# A helical minibinder on an archaeal thioredoxin

The starting design was a 72-residue helical minibinder that lay against a thioredoxin family protein from a Thermoplasmata archaeon, making most of its contacts through its first two helices. None of these binders was made or assayed, so all structures and binding effects are predictions.

Target sequence: MEKWGAEAFQGNRLDRPGDWGICFLADWCPFCRAYVRVFKKLDGAAPFPLAIADVTDLDSPLWDSFHIDVVPTLVAFRDGKAIWRKDGERMVGLTARDLDELRKALAR

Starting binder: GPEEERRILELAFLAPRIARALLKSGDPEAARRAREILEELRRMYEDPEWIAGLYEQLLEFYERYEERRAAQ

Here is the predicted structure of the unmutated complex.
């Protein structure tokens, strides 16, 4: 599973064609530490690739470009455009069900 | 224990917003401490009391920032 910084993006667009499931994660966040294990296990089970967008660095422009207020945050991209998004929930973060919802969004 | 874990999760949810507010506050000491606290959290073992202490420090800097802002 690839891990990208801001260099993979131009503003709020992913600089890659096709369908992608991308999770914005920061290493210092316990919700991210819990979810990264779930997210990595689901790699290869989806009909599109998954990647991590690393926002551990508070100076990453991705915080502002995607208006990230919480981590983890899961986003579906189609041909560079974010078409679906789920912000981590209070006390929970993200779960495997959230990736299922992303898959459904990309199936349309 | 369970109370400490709940407190950690509550603060962890708020931490991105708090840390970014401190970075944008114009107070270089608060910004420096926010970065240091998050770096310590990144390197942390699984010691809940130590983790909670770091999050409490982050919140203390945010409360001082909020007090200063409200006084203007």
């Amino acid at each position: 599973m690839e891990k990208w910084g801001a260099e993979a993006f131009q503003g709020n667009r992913l600089d890659r064609p096709g369908d992608w499931g991308i999770c914005f994660l920061a290493d210092w966040c316990p919700f991210c530490r819990a979810y990264v294990r779930v997210f990595k296990k689901l790699d290869g089970a989806a009909p599109f690739p998954l990647a991590i967008a690393d926002v551990t660095d508070l100076d990453s422009p991705l915080w502002d470009s995607f208006h990230i207020d919480v981590v983890p945050t899961l986003v579906a991209f189609r041909d560079g455009k974010a078409i679906w998004r789920k912000d981590g929930e209070r006390m929970v973060g993200l779960t495997a069900r959230d990736l299922d919802e992303l898959r459904k969004a990309l199936a349309r | 224990g369970p109370e400490e874990e709940r407190r950690i999760l509550e603060l962890a949810f708020l931490a991105p917003r708090i840390a970014r507010a401190l970075l944008k506050s114009g107070d270089p000491e608060a910004a420096r401490r926010a970065r240091e606290i998050l770096e310590e959290l990144r390197r942390m073992y699984e010691d809940p009391e130590w983790i909670a202490g770091l999050y409490e420090q982050l919140l203390e800097f945010y409360e001082r920032y909020e007090e200063r802002r409200a006084a203007q």

On helix 1, binder L9, E10, A12 and F13 covered a target surface formed by P30, F31, V70, E89, R90 and M91. Further along, binder P16 sat against target W28 and W63, R17 met D69, and A19 and L23 rested on L58. Binder R20 and K24 formed salt bridges with target D64.

On helix 2, binder R35 paired with target D59, L38 lay against W28 and L58, and R42 reached D27 and W28. The backbones of binder L41 and R42 hydrogen-bonded to target R33. From helix 3, binder Y55 made a hydrogen bond to the backbone of target W28.

Each mutant was built on the best design so far, called the baseline, and compared with it. All substitutions were in the binder.

## The early turns of helix 1

When A12→R was introduced, the predicted complex with the target was far weaker. Binder A12 had fitted its methyl group against target P30 and F31, and with arginine the model could not place the binder reliably. A long, charged side chain probably had neither room nor a polar partner against those two rings.

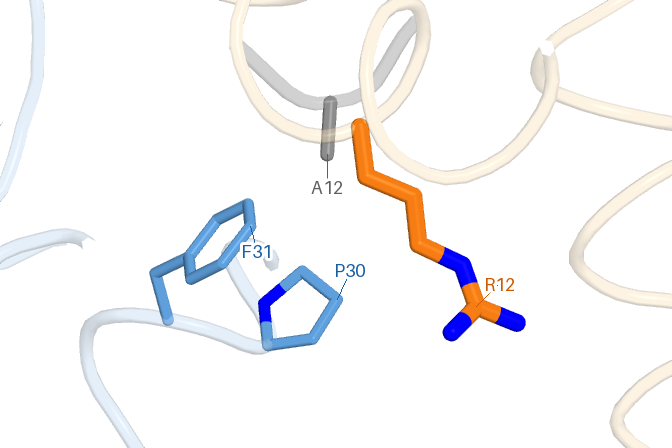
A12→R beside target P30 and F31, with the old side chain in gray, the new one in orange and target residues in blue. In every panel, a dashed line is a polar contact in that particular model; the text follows the consensus of the predictions, so the two can differ.

F13→N was a large loss for predicted binding. The ring of binder F13 had lain across target V70, E89 and R90, and the mutant had no dependable bound arrangement. Even charged residues offer nonpolar carbon for a ring to cover, and the small, polar asparagine was probably a poor replacement on that surface.

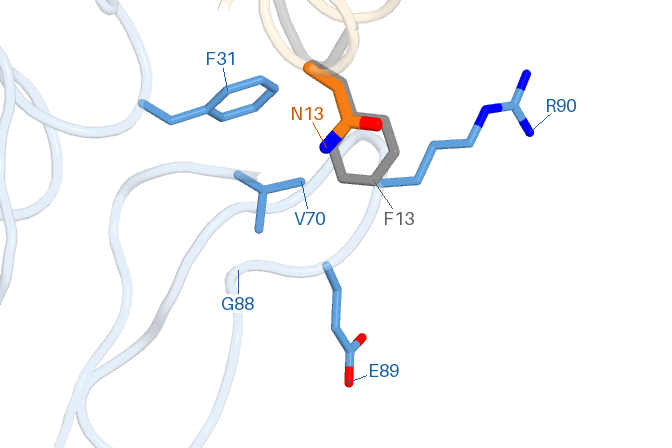
F13→N with target F31, V70, G88, E89 and R90.

## The surface from W28 to D64

Following L38→V, predicted affinity for the target increased relative to the baseline. Valine touched target W28 and L58, just as leucine had. Elsewhere, binder M44 came to rest against target R33, while the backbone of binder R42 lost its hydrogen bond to that arginine. The shorter hydrophobic side chain may have let helix 2 settle a little differently. This mutant became the baseline.

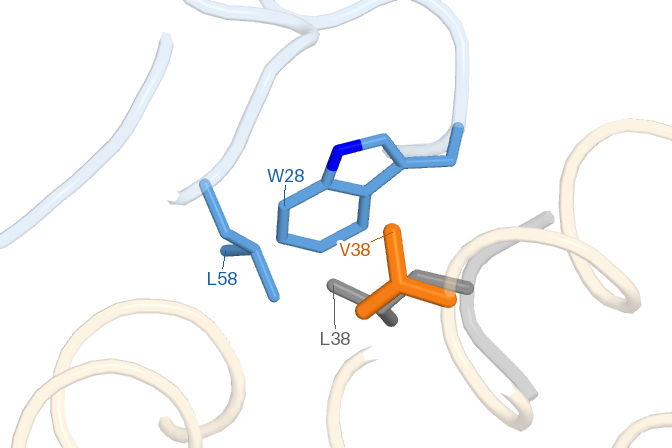
L38→V beside target W28 and L58.

Binding-wise, the R20→W + K24→E mutant was predicted to be severely impaired. Both original residues had formed salt bridges with target D64, and R20 had also leaned on W63. The mutant's position on the target was uncertain. Removing both positive charges and putting a negative one near an aspartate could explain the result, although the two substitutions could not be judged separately.

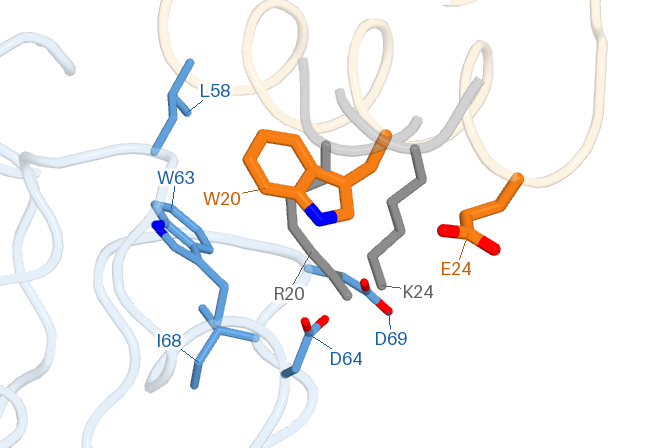
R20→W + K24→E laid onto the earlier design's pose, with target L58, W63, D64, I68 and D69.

## The end of helix 2 and the loop beyond

Following L41→E, the modelled complex was much less stable. The backbone hydrogen bond from binder position 41 to target R33 disappeared, and the glutamate lay against target W28. Binder M44 lost R33 and L9 lost P30, while binder Y45 and R6 picked up target R33 and M91, respectively. A carboxylate beside a largely nonpolar ring may have unsettled the fit. A side chain can thus matter even where the visible contact comes from the backbone.

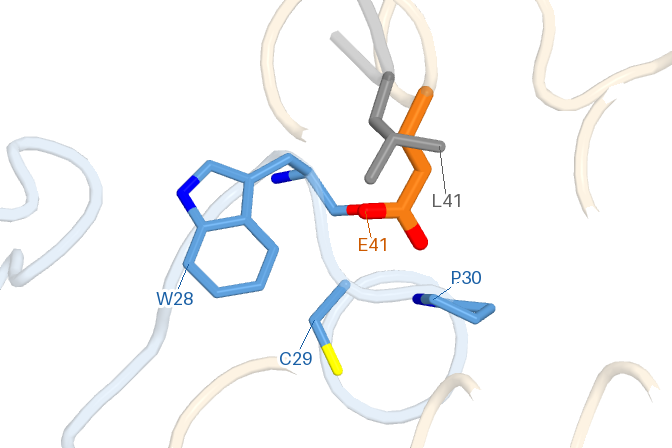
L41→E with target W28, C29 and P30.

Per the model, L41→F + R42→Q probably impaired recognition of the target severely. Both new side chains touched target W28, but position 41 lost its backbone bond to R33. Position 42 gave up its contacts with target D27 and T56, including the salt bridge to D27 present in this baseline. Binder M44 left R33, while Y45 moved against P30 and R33. The added bulk, the lost charge or both could have been responsible.

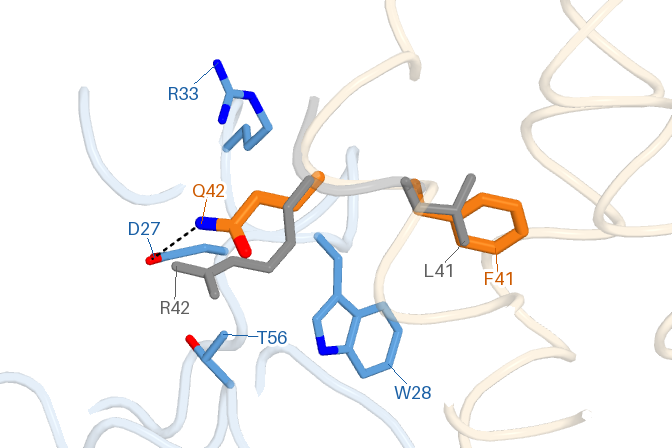
L41→F + R42→Q with target D27, W28, R33 and T56.

When Y45→F was introduced, the complex was predicted to be weaker. Neither side chain at this loop position touched the target consistently, so the contacts did not explain the result. The substitution removed only a hydroxyl group, which may have mattered to the binder's own structure.

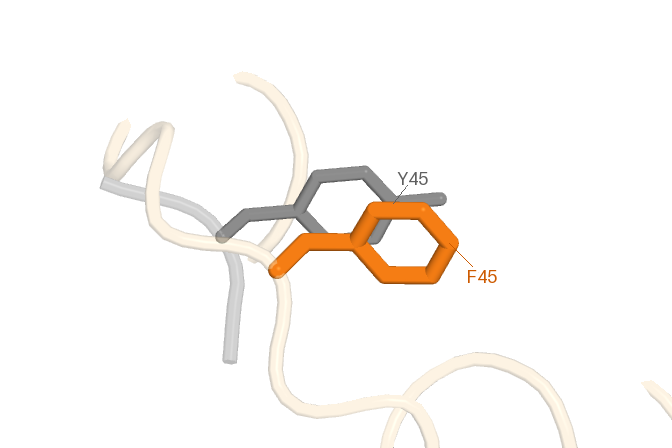
Y45→F, with no target residue close enough to be drawn.

## Along helix 1

A15→W was a large loss for computed binding. Binder A15 had only grazed target W28, whereas the tryptophan made fuller contact with it. However, binder A12 lost target F31, and the backbone of binder L41 lost its bond to R33. The large ring probably made room for itself by shifting the binder, so a new local contact came at a cost elsewhere.

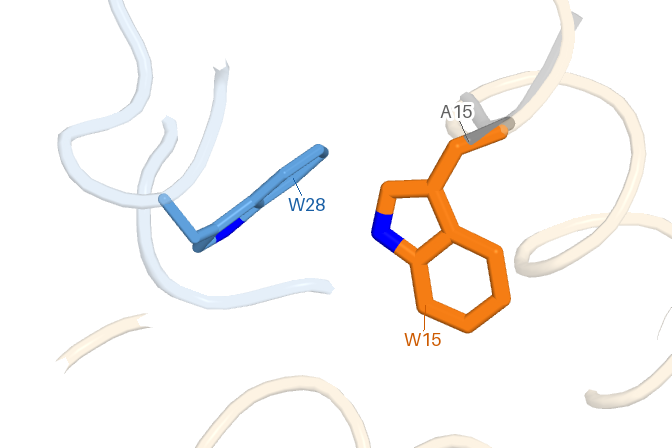
A15→W beside target W28.

After R17→Y + R20→H, predicted affinity fell far below that of the baseline. Binder R17 had lain against target D69, and R20 had touched W63 while pairing with D64. The model found no convincing placement for the mutant. Tyrosine and a mostly neutral histidine probably suited this acidic stretch less well than two long, positive side chains, though their separate shares were unknown.

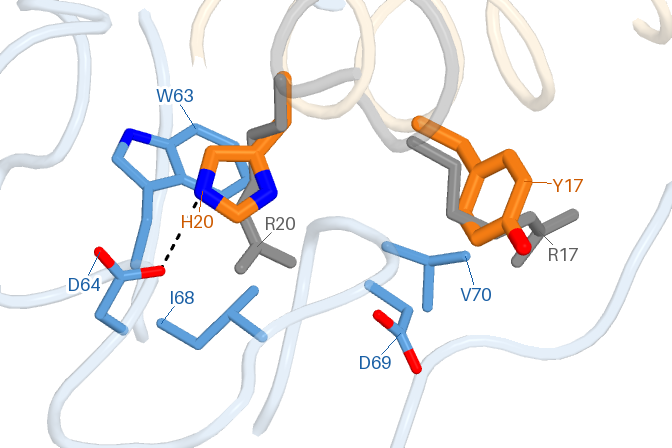
R17→Y + R20→H with target W63, D64, I68, D69 and V70.

In terms of predicted binding, the F13→A + A34→L mutant was badly impaired. In the baseline, binder F13 covered target F31, V70, E89 and R90, while A34 on helix 2 only brushed L58. No reliable complex emerged. Losing the ring was a plausible cause, given the asparagine result at position 13, but the larger residue at 34 could have contributed.

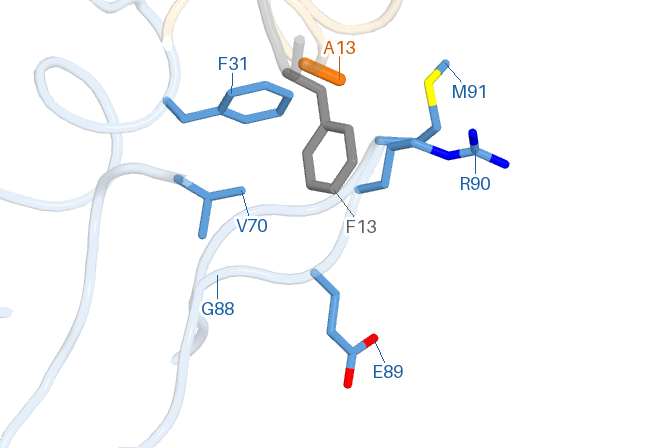
F13→A with target F31, V70, G88, E89, R90 and M91.

Following R17→H, the predicted complex was less stable. The arginine had rested against target D69, which the shorter histidine scarcely reached. Arginine's length, and perhaps its charge near an aspartate, seemed useful here. The penalty was smaller than for R17→Y + R20→H, although the different replacements at 17 prevented assigning that gap to position 20 alone.

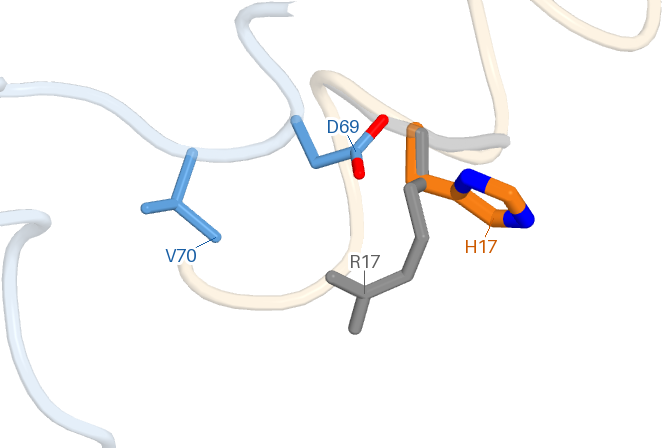
R17→H beside target D69 and V70.

According to the model, E10→Y + R20→Q probably did great harm to recognition of the target. Binder E10 had touched target M91, R20 had engaged W63 and D64, and the mutant could not be positioned with any assurance. Glutamine can form hydrogen bonds but cannot supply a salt bridge. Every replacement of R20 came in a mutant that fared much worse, which suggested a need for arginine, but each came with a second substitution.

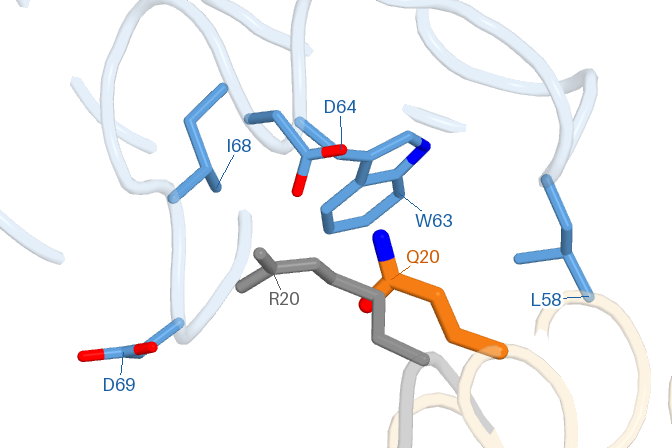
R20→Q with target L58, W63, D64, I68 and D69.

When P16→A was introduced, the modelled complex was far weaker. Binder P16 had nestled against target W28 and W63, and without it the binding arrangement became uncertain. Alanine is normally the better helix former, but a proline ring stacks well on aromatic side chains and can bend a helix. Either property may have helped helix 1 fit here.

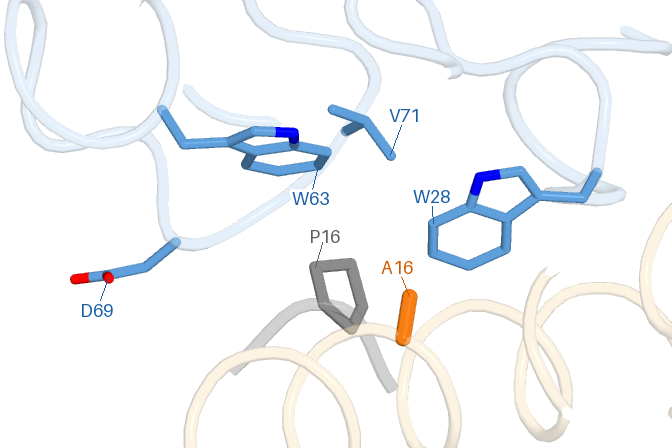
P16→A laid onto the earlier design's pose, with target W28, W63, D69 and V71.

F13→L + A34→L was a heavy loss for predicted binding. Leucine kept position 13 hydrophobic, yet the model gave no trustworthy replacement for the ring's contacts with target F31, V70, E89 and R90. With asparagine, alanine and leucine all faring poorly, a broad, flat side chain appeared to suit the site. The latter two mutants also shared A34→L, near target L58, so only the asparagine isolated position 13.

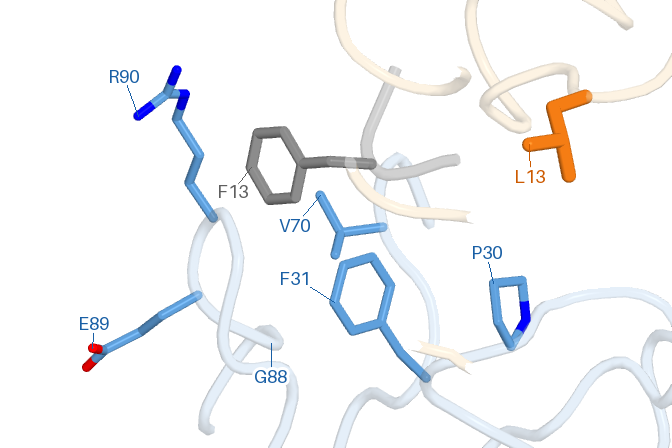
F13→L laid onto the earlier design's pose, with target P30, F31, V70, G88, E89 and R90.

## Around target D27 and D59

Following R42→Y, computed affinity decreased sharply from the baseline. The tyrosine still touched target D27, and its backbone hydrogen-bonded to R33. It lacked the arginine's salt bridge to D27 and its contacts with W28 and T56, and binder M44 also lost R33. As with the glutamine tried earlier, a neutral residue seemed unable to match arginine's combination of reach and charge.

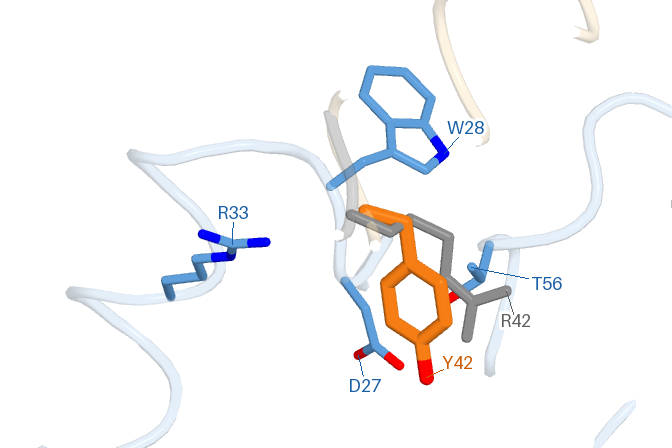
R42→Y with target D27, W28, R33 and T56.

For binding, the A19→V + R35→Y mutant was predicted to be greatly impaired. Valine kept the contact with target L58. Tyrosine lay against L58 and D59, replacing the arginine's salt bridge to D59 with a hydrogen bond. Meanwhile, binder L9 lost target P30 and R42 lost its close fit against D27. The missing charge or extra bulk around L58 may have shifted the binder, but neither substitution was tried alone.

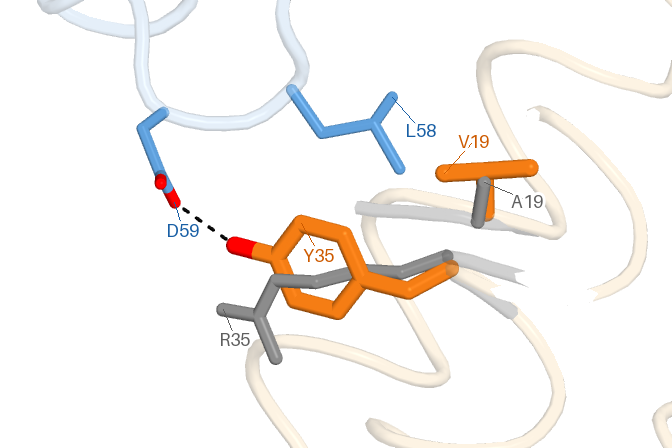
A19→V + R35→Y beside target L58 and D59.

## Helix 3 and its connecting loop

Following W50→F + E66→Q, the modelled complex was more stable. Both positions lay on helix 3, and neither made lasting contact with the target before or after, so the contacts offered no explanation. A smaller aromatic ring or one less negative charge might have acted indirectly, and neither substitution could be credited alone. This mutant, which retained L38→V, became the baseline.

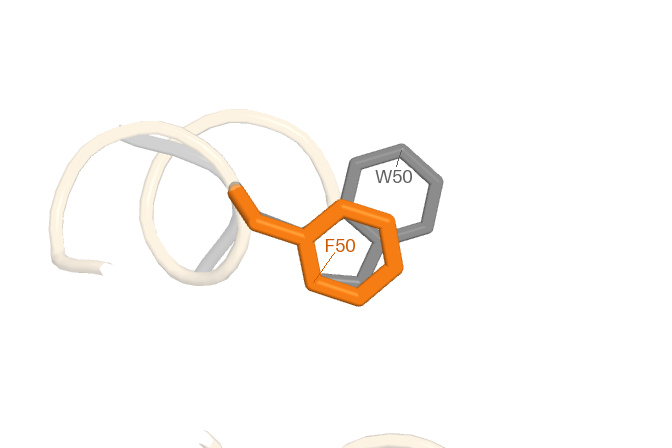
W50→F, with no target residue near enough to be drawn.

Per the model, M44→F probably weakened recognition of the target greatly. Binder M44 had lain against target R33, but phenylalanine did not maintain contact with the target, and the backbone bond from binder L41 to R33 vanished too. Flexible methionine can follow an arginine side chain in a way that a rigid ring perhaps could not here.

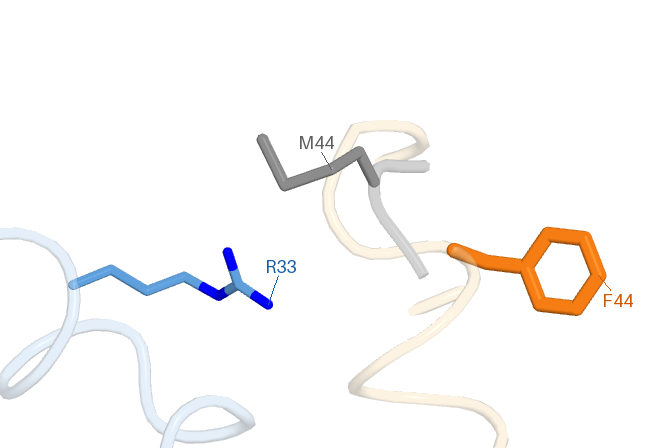
M44→F beside target R33.

When Y45→F was introduced again, now on the baseline carrying the helix 3 substitutions, the predicted complex was weaker. Once more, neither residue had a persistent target contact to account for it. The same outcome in two backgrounds strengthened the case for keeping the hydroxyl without revealing its role.

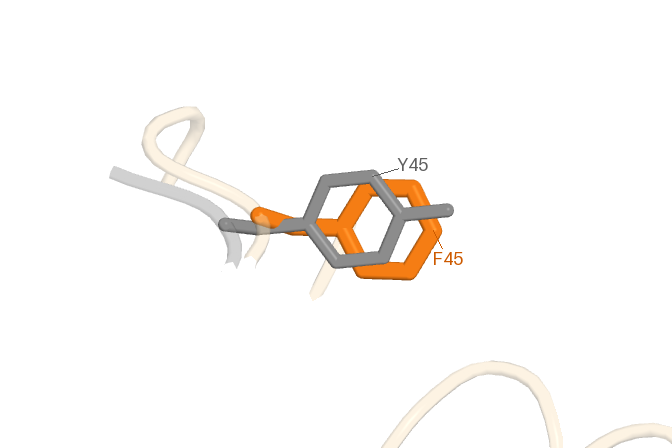
Y45→F, with no target residue within drawing range.

## The interface as a whole

The best design carried L38→V + W50→F + E66→Q. It was predicted to bind far better than the starting design, and its interface was modelled with confidence.

Final binder: GPEEERRILELAFLAPRIARALLKSGDPEAARRAREIVEELRRMYEDPEFIAGLYEQLLEFYERYQERRAAQ

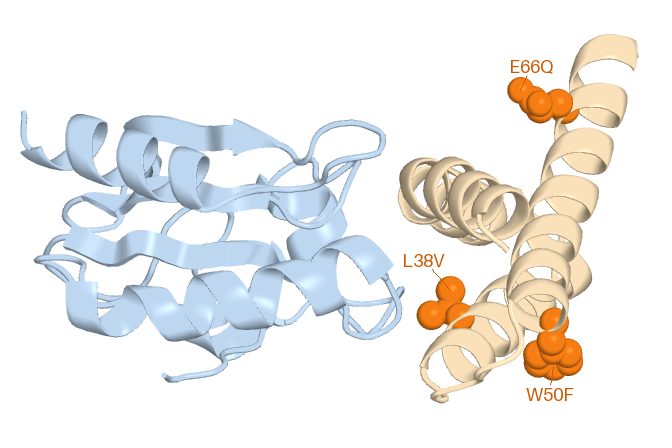
The final complex, with the target in pale blue, the binder in pale orange and the side chains that differ from the start as orange spheres.

The predictions favored a closely fitted hydrophobic center. On the binder, this meant a small A12 against target P30, an aromatic F13 across F31, V70, E89 and R90, and P16 against W28 and W63. Position 15 did better as alanine than as tryptophan, and 38 did better as valine than as leucine against target W28 and L58. Binder L9, A19 and L23 completed this surface, though none was changed alone.

Around that center, the predictions favored long, positive side chains facing the target's aspartates: R42 at D27, R35 at D59, and R20 and K24 at D64. Only R42 among these was replaced by itself. Arginine also outperformed histidine at 17, although its contact with target D69 did not persist in the final model, where binder E10 paired with target R90. At target R33, the preferred arrangement was leucine at 41 with its backbone hydrogen bond and a flexible methionine at 44. Tyrosine at 45 and the F50 and Q66 pair were favored for reasons the contacts did not show.

The predictions argued against charge at binder positions 12 and 41, large rings at 15 and 44, removal of the rings at 13 and 16, and loss of the positive side chains facing the target's acidic residues.